# Reading a Nanobody Interface on a Nucleotidyltransferase Domain

## The covered surface

The target is a polymerase beta nucleotidyltransferase domain-containing protein from the Patescibacteria group. The nanobody covers a mostly helical face of it, bordered by a strand and a loop. Poses and outcomes alike are computed by a model, not measured in a laboratory, and whether any of these designs really binds is unknown.

Target sequence: MSKLEKAFNLLTPKLSEAERAERMAIAVSVAQGLVNDPEWSGWITGIYVFGSTVKGKARKGSDIDLAIRTKQDFFFGMDFSFNHHRLSEDIEAAKAQLGINPKLKINPQIVAESWLANPDGQNNAEFLKELLETGILIYEK

Starting nanobody, the first parent sequence: QVQLQESGGGLVQAGGSLRLSCAASGNPFLLRAMGWYRQAPGKEREFVAAIIGTRYTMYADSVKGRFTISRDNAKNTVYLQMNSLKPEDTAVYYCASIRWGYWGQGTQVTVSS

Folding the sequences together gives this model.
Amino acid sequence: MSKLEKAFNLLTPKLSEAERAERMAIAVSVAQGLVNDPEWSGWITGIYVFGSTVKGKARKGSDIDLAIRTKQDFFFGMDFSFNHHRLSEDIEAAKAQLGINPKLKINPQIVAESWLANPDGQNNAEFLKELLETGILIYEK
Amino acid sequence: QVQLQESGGGLVQAGGSLRLSCAASGNPFLLRAMGWYRQAPGKEREFVAAIIGTRYTMYADSVKGRFTISRDNAKNTVYLQMNSLKPEDTAVYYCASIRWGYWGQGTQVTVSS
């Protein structure tokens, strides 16, 4: 097995700090596109970057993970899967408009303000606590 | 769209300090992710520091603990505080709007031994 094959078979290298900064800048640009959209601007109160990008664990193939903080009434009587799909489509449109590589996945996760105010009362308490501890707020209304 | 102008460079002895400033103007959409880069003679431009939003900061390993990036949003100004300077920090320092291709003209920092 060649030295090139051994290096390839180990691990995809982690992003440099420069590459992480580029990812954060991309996230900020997409977030601004979302909050400028009238369909979402009334509901979105904040956007965080979380996950491997902010923990220094991201690799070239890693997603950018966004937590979209919304008003509590965003969820009343709604189809969560439909709103997630709609939001993902709008993210893809923003990427295209901004000239962002279509293969770079940007994965939204919708979180309610009230969940972040009381994480222990929620089924996803561990995620919410980690978001509050390590997530980077890139937009706030 | 965006205009960036660096200042604060100069000649300093090893162990000394300098503070660089980057006055920014233009579309605030493009100014939310700002950075400092540097280019030494005969080398490629390299990342130094970034500030995302108001306070999330990132640094190249070679400058961690010695350099601090900050910003004053009221003045649209980004700063790079450089302490414990070494001769290998000698370079032209550039302010940038990260990803968007807007750069200042650069300011020379020369660290003598």

Numbering simply runs along each chain. The target's helical residues, from Glu17 to Asn36, mix small apolar side chains (Ala18, Ala21, Ala25, Val28) with charged and polar ones (Arg20, Glu22, Gln32). Leu98 and Ile100 lie to one side, the strand Ile136 to Ile138 to another. All three binder loops take part, and framework Phe47 packs against the target's Glu17, Ala18 and Ala21.

Each variant below is compared with the parent sequence, which it replaces only if it is predicted to be better. Try guessing each outcome before reading it.

## CDR1 and the CDR3 tip

The first variant combines Phe29→Ile, Arg32→Tyr, Tyr56→Ile and Trp100→Tyr. In the parent sequence, Phe29 rests on the target's Ser29 and Gln32, Arg32 on Val28, and Trp100 on Ser29 and Leu98. Tyr56 hydrogen-bonds to Arg20 and packs against Met24 and Ile136. The variant is less likely to bind, by the model, and the parent sequence stays. No reliable pose emerges, so the new contacts can't be read. One plausible factor is that Ile56 has no polar group to offer Arg20.

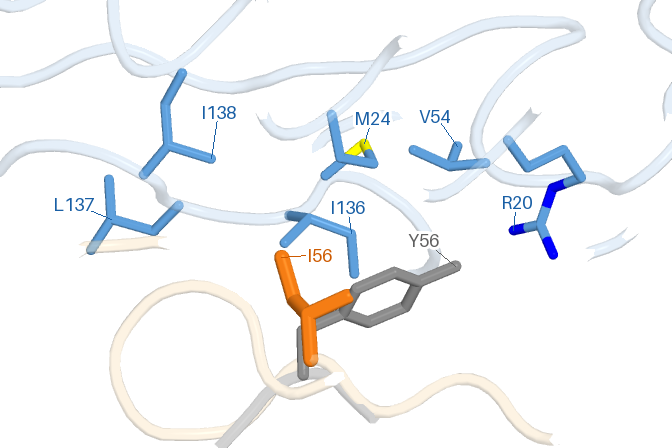
Tyr56→Ile, old side chain gray, new one orange and target residues blue, including Arg20, Met24 and Ile136, with the variant laid onto the earlier pose. Dashes in these pictures mark polar contacts in a single prediction; some don't hold up in repeat predictions, and the text doesn't count them.

Next come Arg32→Leu and Arg99→Ala. Arg32 still sits on the target's Val28, while Arg99 packs against Glu22 and Ile26 and its side chain hydrogen-bonds to the backbone of the target's Gly99. The variant is far more likely to bind, by the model, and becomes the parent sequence. Leu32 now touches Val28 and Gln32, and Ala99 keeps only Glu22. Elsewhere, the backbone of Phe29 gains a hydrogen bond to Ser29, and Trp100 reaches Ile26 and Ile100. An uncharged side chain probably suits Val28 better, but the two edits aren't separated.

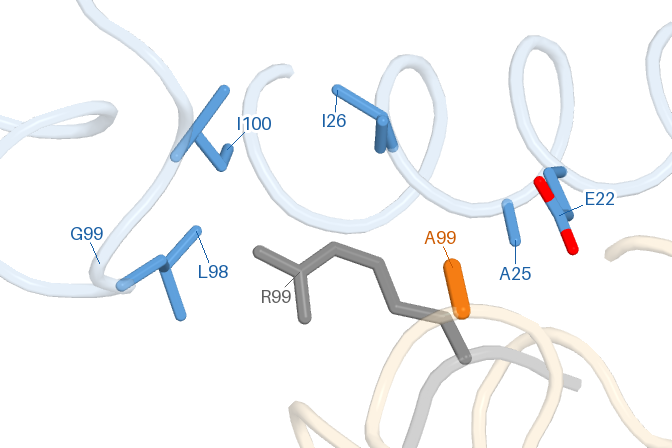
Arg99→Ala beside the target's Glu22, Ile26 and Gly99.

## Tyr56, Ile98 and the tight spots between

The next variant carries Phe29→Ile, Leu30→Asp, Tyr56→Arg and Ile98→Thr. Phe29 packs on Gln32 and Gly33 besides its backbone bond to Ser29; Leu30 has no steady contact. Tyr56 holds Arg20, Met24 and Ile136, and Ile98 sits among the target's Ala21, Glu22 and Ala25. The predicted effect is strongly negative, so the parent sequence is kept. The model finds no dependable placement to inspect. Arg56 would put a positive charge near the target's Arg20, a likely source of repulsion.

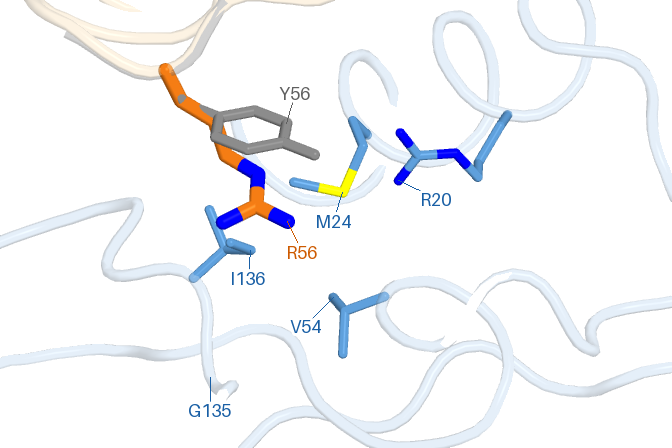
Tyr56→Arg near the target's Arg20, Met24 and Ile136, with the variant laid onto the earlier pose.

Now two small residues grow: Ala50→Leu and Ala99→Met. Ala50 only grazes the target's Ala21, and Ala99 packs against Glu22. This pair is computed to be highly unfavorable, and the parent sequence is unchanged. Its pose is too uncertain to interpret. Added bulk at position 50, close to Ala21, may be hard to fit, though either edit could be responsible.

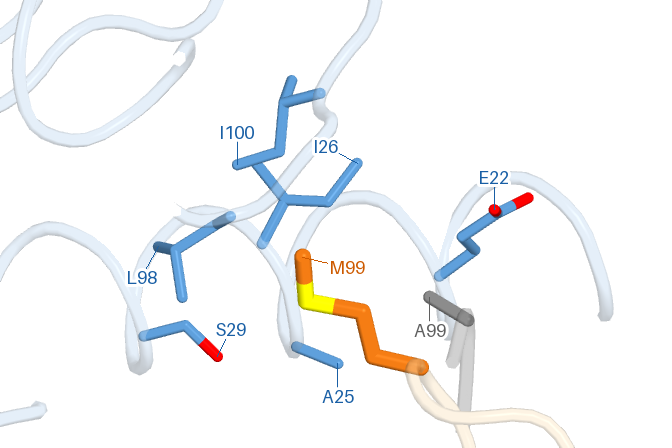
Ala99→Met with the target's Glu22, Ile26 and Leu98.

Four edits follow: Gly53→Asp, Tyr56→Thr, Met58→Leu and Ile98→Tyr. Gly53 lightly touches the target's Val28, and Met58 packs on Glu17, Arg20 and Ala21. Tyr56 and Ile98 have the contacts already described. By the model, the variant is far less likely to bind; the parent sequence stands. Again there is no trustworthy pose. Thr56 lacks the aromatic ring that covers Met24 and Ile136, which may contribute.

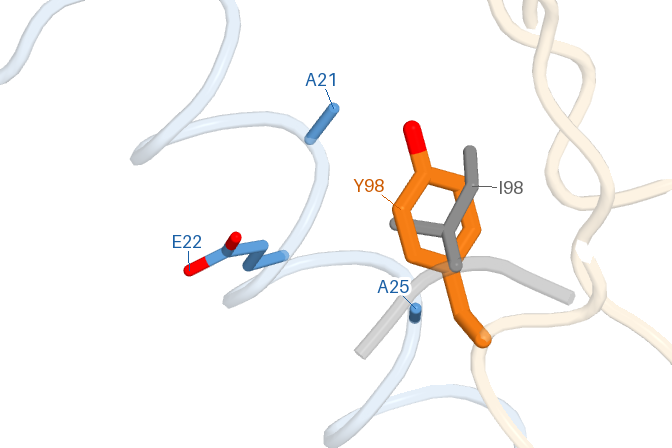
Ile98→Tyr among the target's Ala21, Glu22 and Ala25, with the variant laid onto the earlier pose.

The next set is Phe29→Leu, Leu30→Val, Tyr56→Trp and Ile98→Phe. The old residues are those just met: Phe29 on Ser29, Gln32 and Gly33, Leu30 free of steady contact, Tyr56 on Arg20, Met24 and Ile136, and Ile98 on Ala21, Glu22 and Ala25. The predicted effect is strongly negative, and the parent sequence remains. The new arrangement is unresolved. Trp56 keeps an aromatic ring but loses tyrosine's hydroxyl, a possible cost beside Arg20.

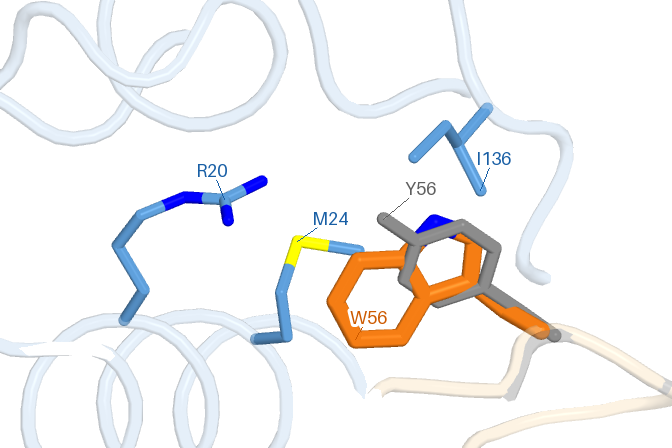
Tyr56→Trp with the target's Arg20, Met24 and Ile136.

## From CDR1 across to CDR2

This variant joins Leu32→His, Ile52→Lys, Tyr56→Phe and Tyr59→Lys. Leu32 packs on the target's Val28 and Gln32, Ile52 on Met24 and Val28, and Tyr59 grazes Glu17; Tyr56 hydrogen-bonds to Arg20. The combination is computed to be very unfavorable, leaving the parent sequence in place. No pose is secure enough to show new contacts. Lys52 would bring a charge to the apolar Met24 and Val28, which probably hurts.

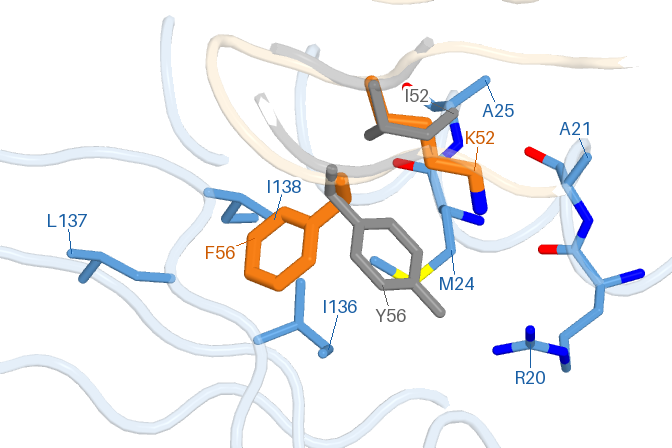
Ile52→Lys and Tyr56→Phe near the target's Arg20, Met24 and Ile136, with the variant laid onto the earlier pose.

Ala33→Pro and Ile98→Leu come next. Ala33 packs on the target's Ala25, which Ile98 also touches along with Ala21 and Glu22. The variant is far less likely to bind, by the model, and is not carried forward. Its pose can't be relied on. Leucine matches isoleucine in size and polarity, so neither explains a loss there; proline's greater bulk next to Ala25 is a possible factor.

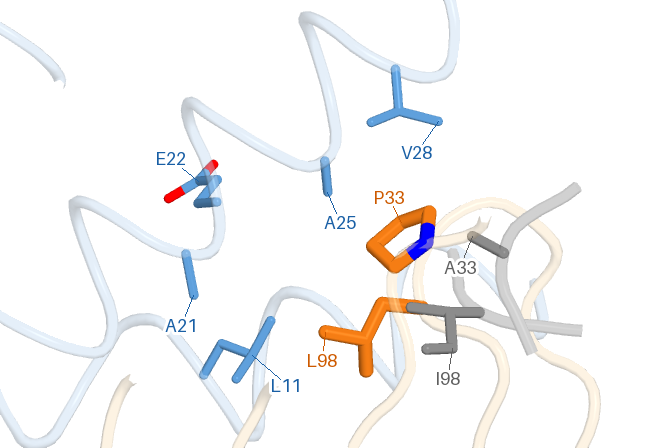
Ala33→Pro and Ile98→Leu around the target's Ala21, Glu22 and Ala25.

Consider Phe29→Met, Leu30→Val, Ile52→Val and Ile98→Thr. Phe29 touches Ser29, Gln32 and Gly33, Leu30 nothing steadily, Ile52 Met24 and Val28, and Ile98 the Ala21, Glu22 and Ala25 cluster. The predicted effect is strongly negative, and the parent sequence holds. This time a pose can be read, and the binder has shifted. Met29 reaches Ala31, Gln32 and Tyr139, Val30 grazes Gln32, Val52 keeps only Met24, and Thr98 merely brushes Ser29. Tyr56 now bonds to the backbone of the target's Val54. Ala33 gains Val28, while Leu32 loses Gln32, Ala99 loses Glu22 and Trp100 loses Ile26. Thr98, smaller and more polar, may fill the Ala21 and Ala25 region poorly.

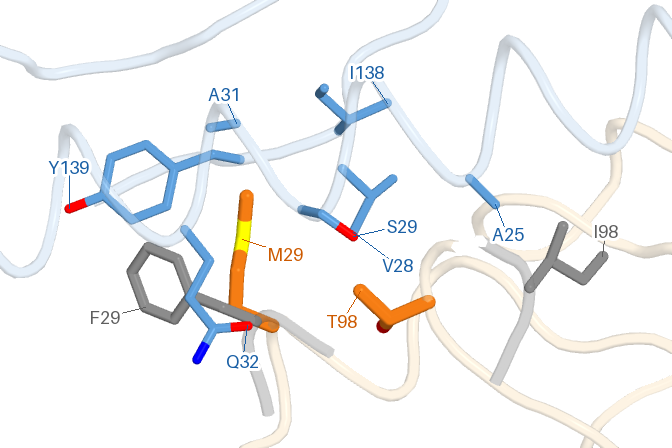
Phe29→Met and Ile98→Thr near the target's Ala25, Ser29, Gln32 and Tyr139, with the old binder laid onto the new pose.

Another variant has Leu30→Phe, Leu32→Asp, Gly53→Ser and Ile98→Tyr. Leu30 lacks a steady partner, Leu32 packs on Val28 and Gln32, Gly53 brushes Val28, and Ile98 covers Ala21, Glu22 and Ala25. It is computed to be highly unfavorable; the parent sequence continues. Tyr98 keeps all three contacts, Phe30 still finds none, and Ser53 loses its light touch. Asp32 only grazes Val28, and the Phe29 backbone bond, Ile52's hold on Val28 and Ala99's on Glu22 disappear. A negative charge facing apolar Val28 is a likely problem.

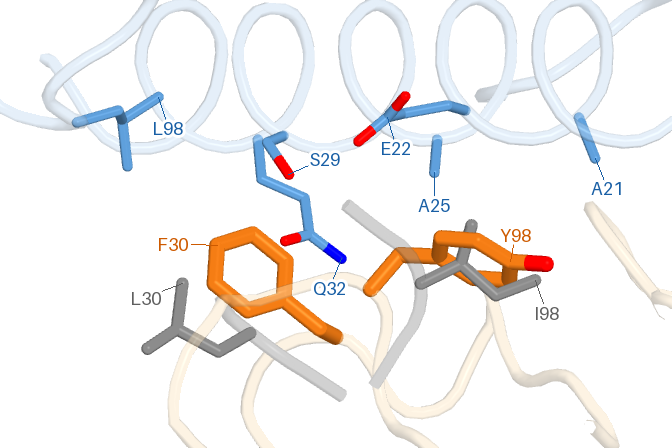
Leu30→Phe and Ile98→Tyr with the target's Ala21, Glu22, Ala25 and Leu98.

## The CDR2 tip

Here the edits are Gly53→Thr and Thr54→Glu. Gly53 brushes the target's Val28, and Thr54 has no steady contact. The variant is more likely to bind, by the model, and becomes the parent sequence. Thr53 now packs on Ile138, while Glu54 still touches nothing steadily. In exchange, Ile52 loses Val28 and Ile98 loses Ala21. Thr53's added apolar surface probably helps at Ile138, although Glu54's share is unknown.

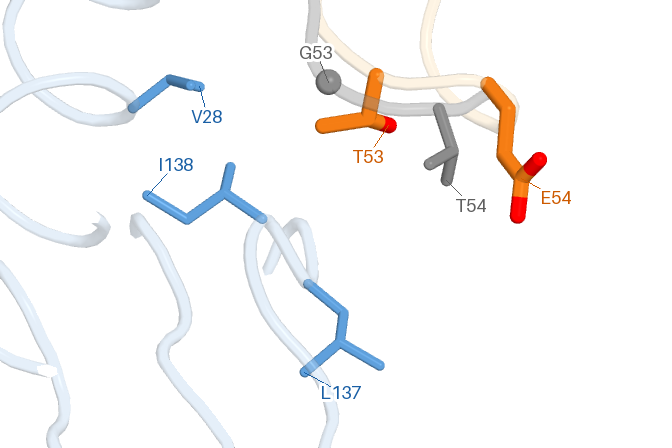
Gly53→Thr and Thr54→Glu beside the target's Val28, Leu137 and Ile138.

## The CDR1 and CDR3 edge

Four edits arrive together: Phe29→Ile, Tyr59→Trp, Trp100→Phe and Gly101→Asn. Phe29 now packs on Ser29, Gln32 and Leu98, and Trp100 on Ser29, Leu98 and Ile100. Tyr59 grazes Glu17, and Gly101 touches nothing steadily. The predicted effect is positive, so all four enter the parent sequence. Ile29 keeps Ser29 and Gln32 and adds a backbone hydrogen bond to Ser29; Phe100 keeps Ser29 and Ile100. Trp59 and Asn101 change little, while Ala99 gains Ile26. These modest shifts don't clearly explain the gain.

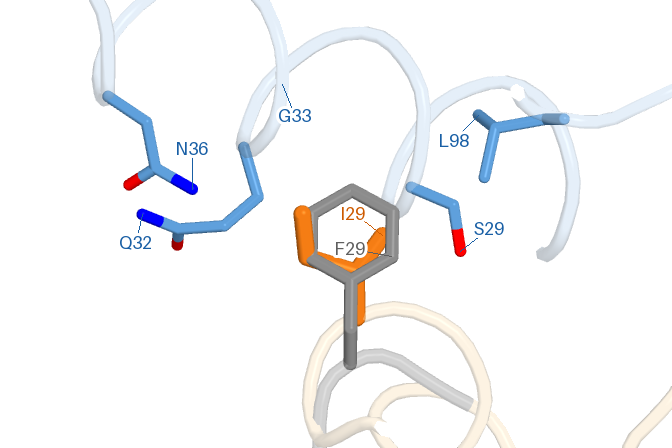
Phe29→Ile near the target's Ser29, Gln32 and Leu98.

Leu32→Phe and Ile52→Ser follow. Leu32 packs on Val28 and Gln32, and Ile52 on Met24. The variant is far less likely to bind, by the model, and the parent sequence stays. Its pose is unclear. Ser52 is smaller and more polar, probably a poor match for Met24.

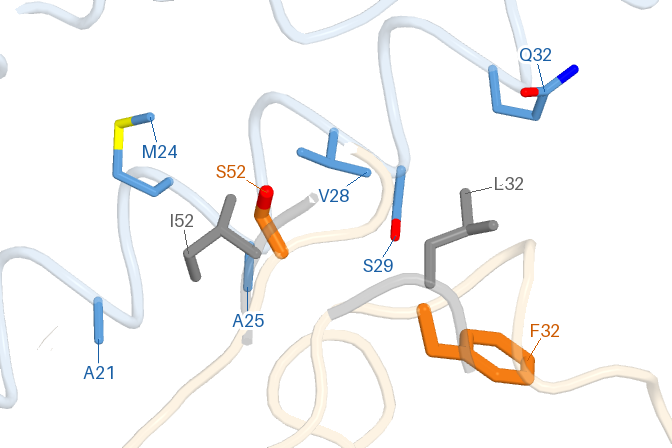
Leu32→Phe and Ile52→Ser near the target's Met24, Val28 and Gln32, with the variant laid onto the earlier pose.

Leu32→Phe returns, now with Phe100→Tyr. Leu32 has the same two partners, and Phe100 packs on Ser29 and Ile100. The predicted effect is negative, though less severe, and the parent sequence is retained. Phe32 keeps both Val28 and Gln32. Tyr100 gains a hydrogen bond to Ser29 but loses Ile100, perhaps because its hydroxyl makes this edge more polar.

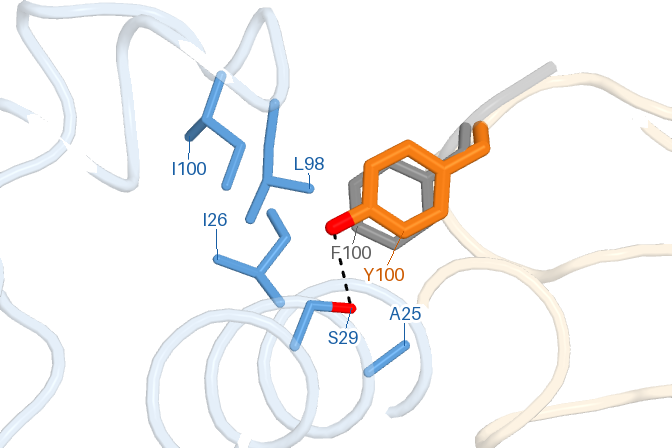
Phe100→Tyr with the target's Ser29, Leu98 and Ile100.

## The center of the interface

The next variant holds Leu30→Met, Ala33→Leu, Ile52→Pro and Ile98→Leu. Leu30 grazes the target's Leu98, Ala33 packs on Ala25, Ile52 on Met24, and Ile98 on Glu22 and Ala25. It is computed to be very unfavorable and is left behind. The model offers no firm pose. Leu33's extra bulk against Ala25 may be one cause among several.

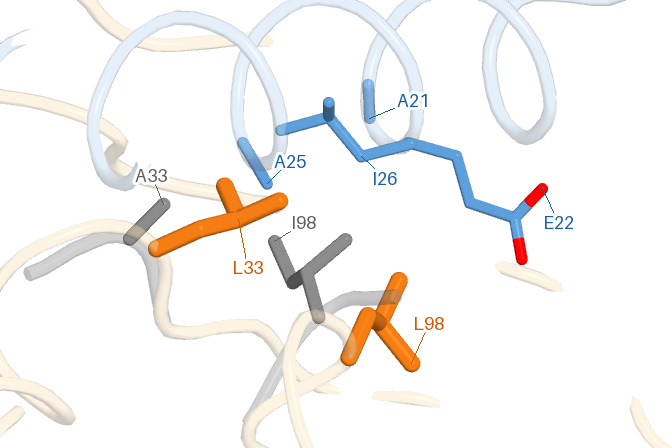
Ala33→Leu and Ile98→Leu near the target's Ala21, Glu22 and Ala25, with the variant laid onto the earlier pose.

Last come Ile52→Arg and Tyr56→Arg. Ile52 packs on Met24; Tyr56 hydrogen-bonds to Arg20 and covers Met24 and Ile136. The variant is far less likely to bind, by the model, and the parent sequence is final. The new contacts remain unknown. Two added positive charges, close to Arg20 and apolar Met24, are a likely burden.

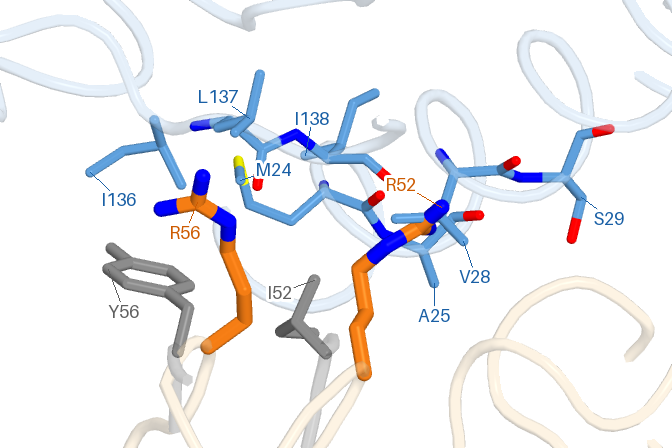
Ile52→Arg and Tyr56→Arg near the target's Met24, Val28 and Ile136, with the variant laid onto the earlier pose.

The overall best is therefore the variant that introduced Ile29, Trp59, Phe100 and Asn101, on top of Leu32, Ala99, Thr53 and Glu54. It is predicted to be far better than the start.

Best design: QVQLQESGGGLVQAGGSLRLSCAASGNPILLLAMGWYRQAPGKEREFVAAIITERYTMWADSVKGRFTISRDNAKNTVYLQMNSLKPEDTAVYYCASIAFNYWGQGTQVTVSS

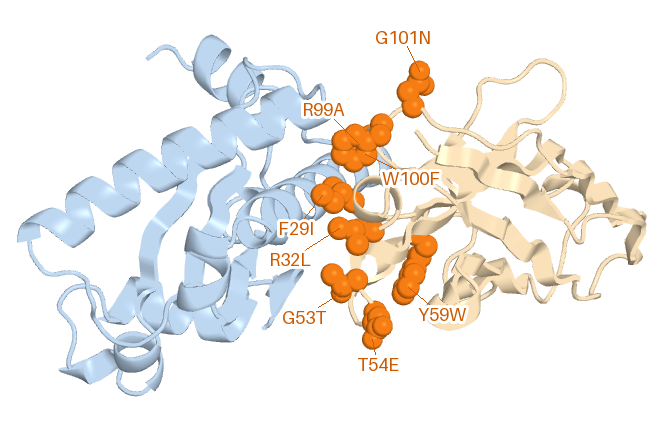
The whole final complex, with the target pale blue, the binder pale orange and the side chains that differ from the start shown as orange spheres.

## What this target wants from a binder

The predictions favor an apolar center. Position 52 suits isoleucine against Met24; every variant with lysine, arginine, serine, proline or valine there fares far worse, always alongside other edits. Isoleucine at 98 likewise outlasts every replacement, but even Tyr98, which keeps its contacts, belongs to a losing set, so the reason stays open.

Keep Tyr56, which pairs an aromatic ring for Met24 and Ile136 with a hydrogen bond to Arg20. No replacement tried there is in a winning variant, and arginine adds like charge. Keep position 33 small beside Ala25.

At the edges, the predictions favor leucine at 32, near Val28 and Gln32, threonine at 53, against Ile138, and phenylalanine at 100, near Ile100. Tyrosine at 100 appears only in losing variants. Position 99 seems to suit alanine better than arginine or methionine. Position 29 depends on context: isoleucine appears in both losing and winning sets. Phe47 and Met58 also carry contacts, but Phe47 is never edited and Met58 only once, in company.

Above all, avoid placing charge against the apolar patch or bulk where the fit is tight. Because most edits travel in groups, these are leanings to test one position at a time, not rules.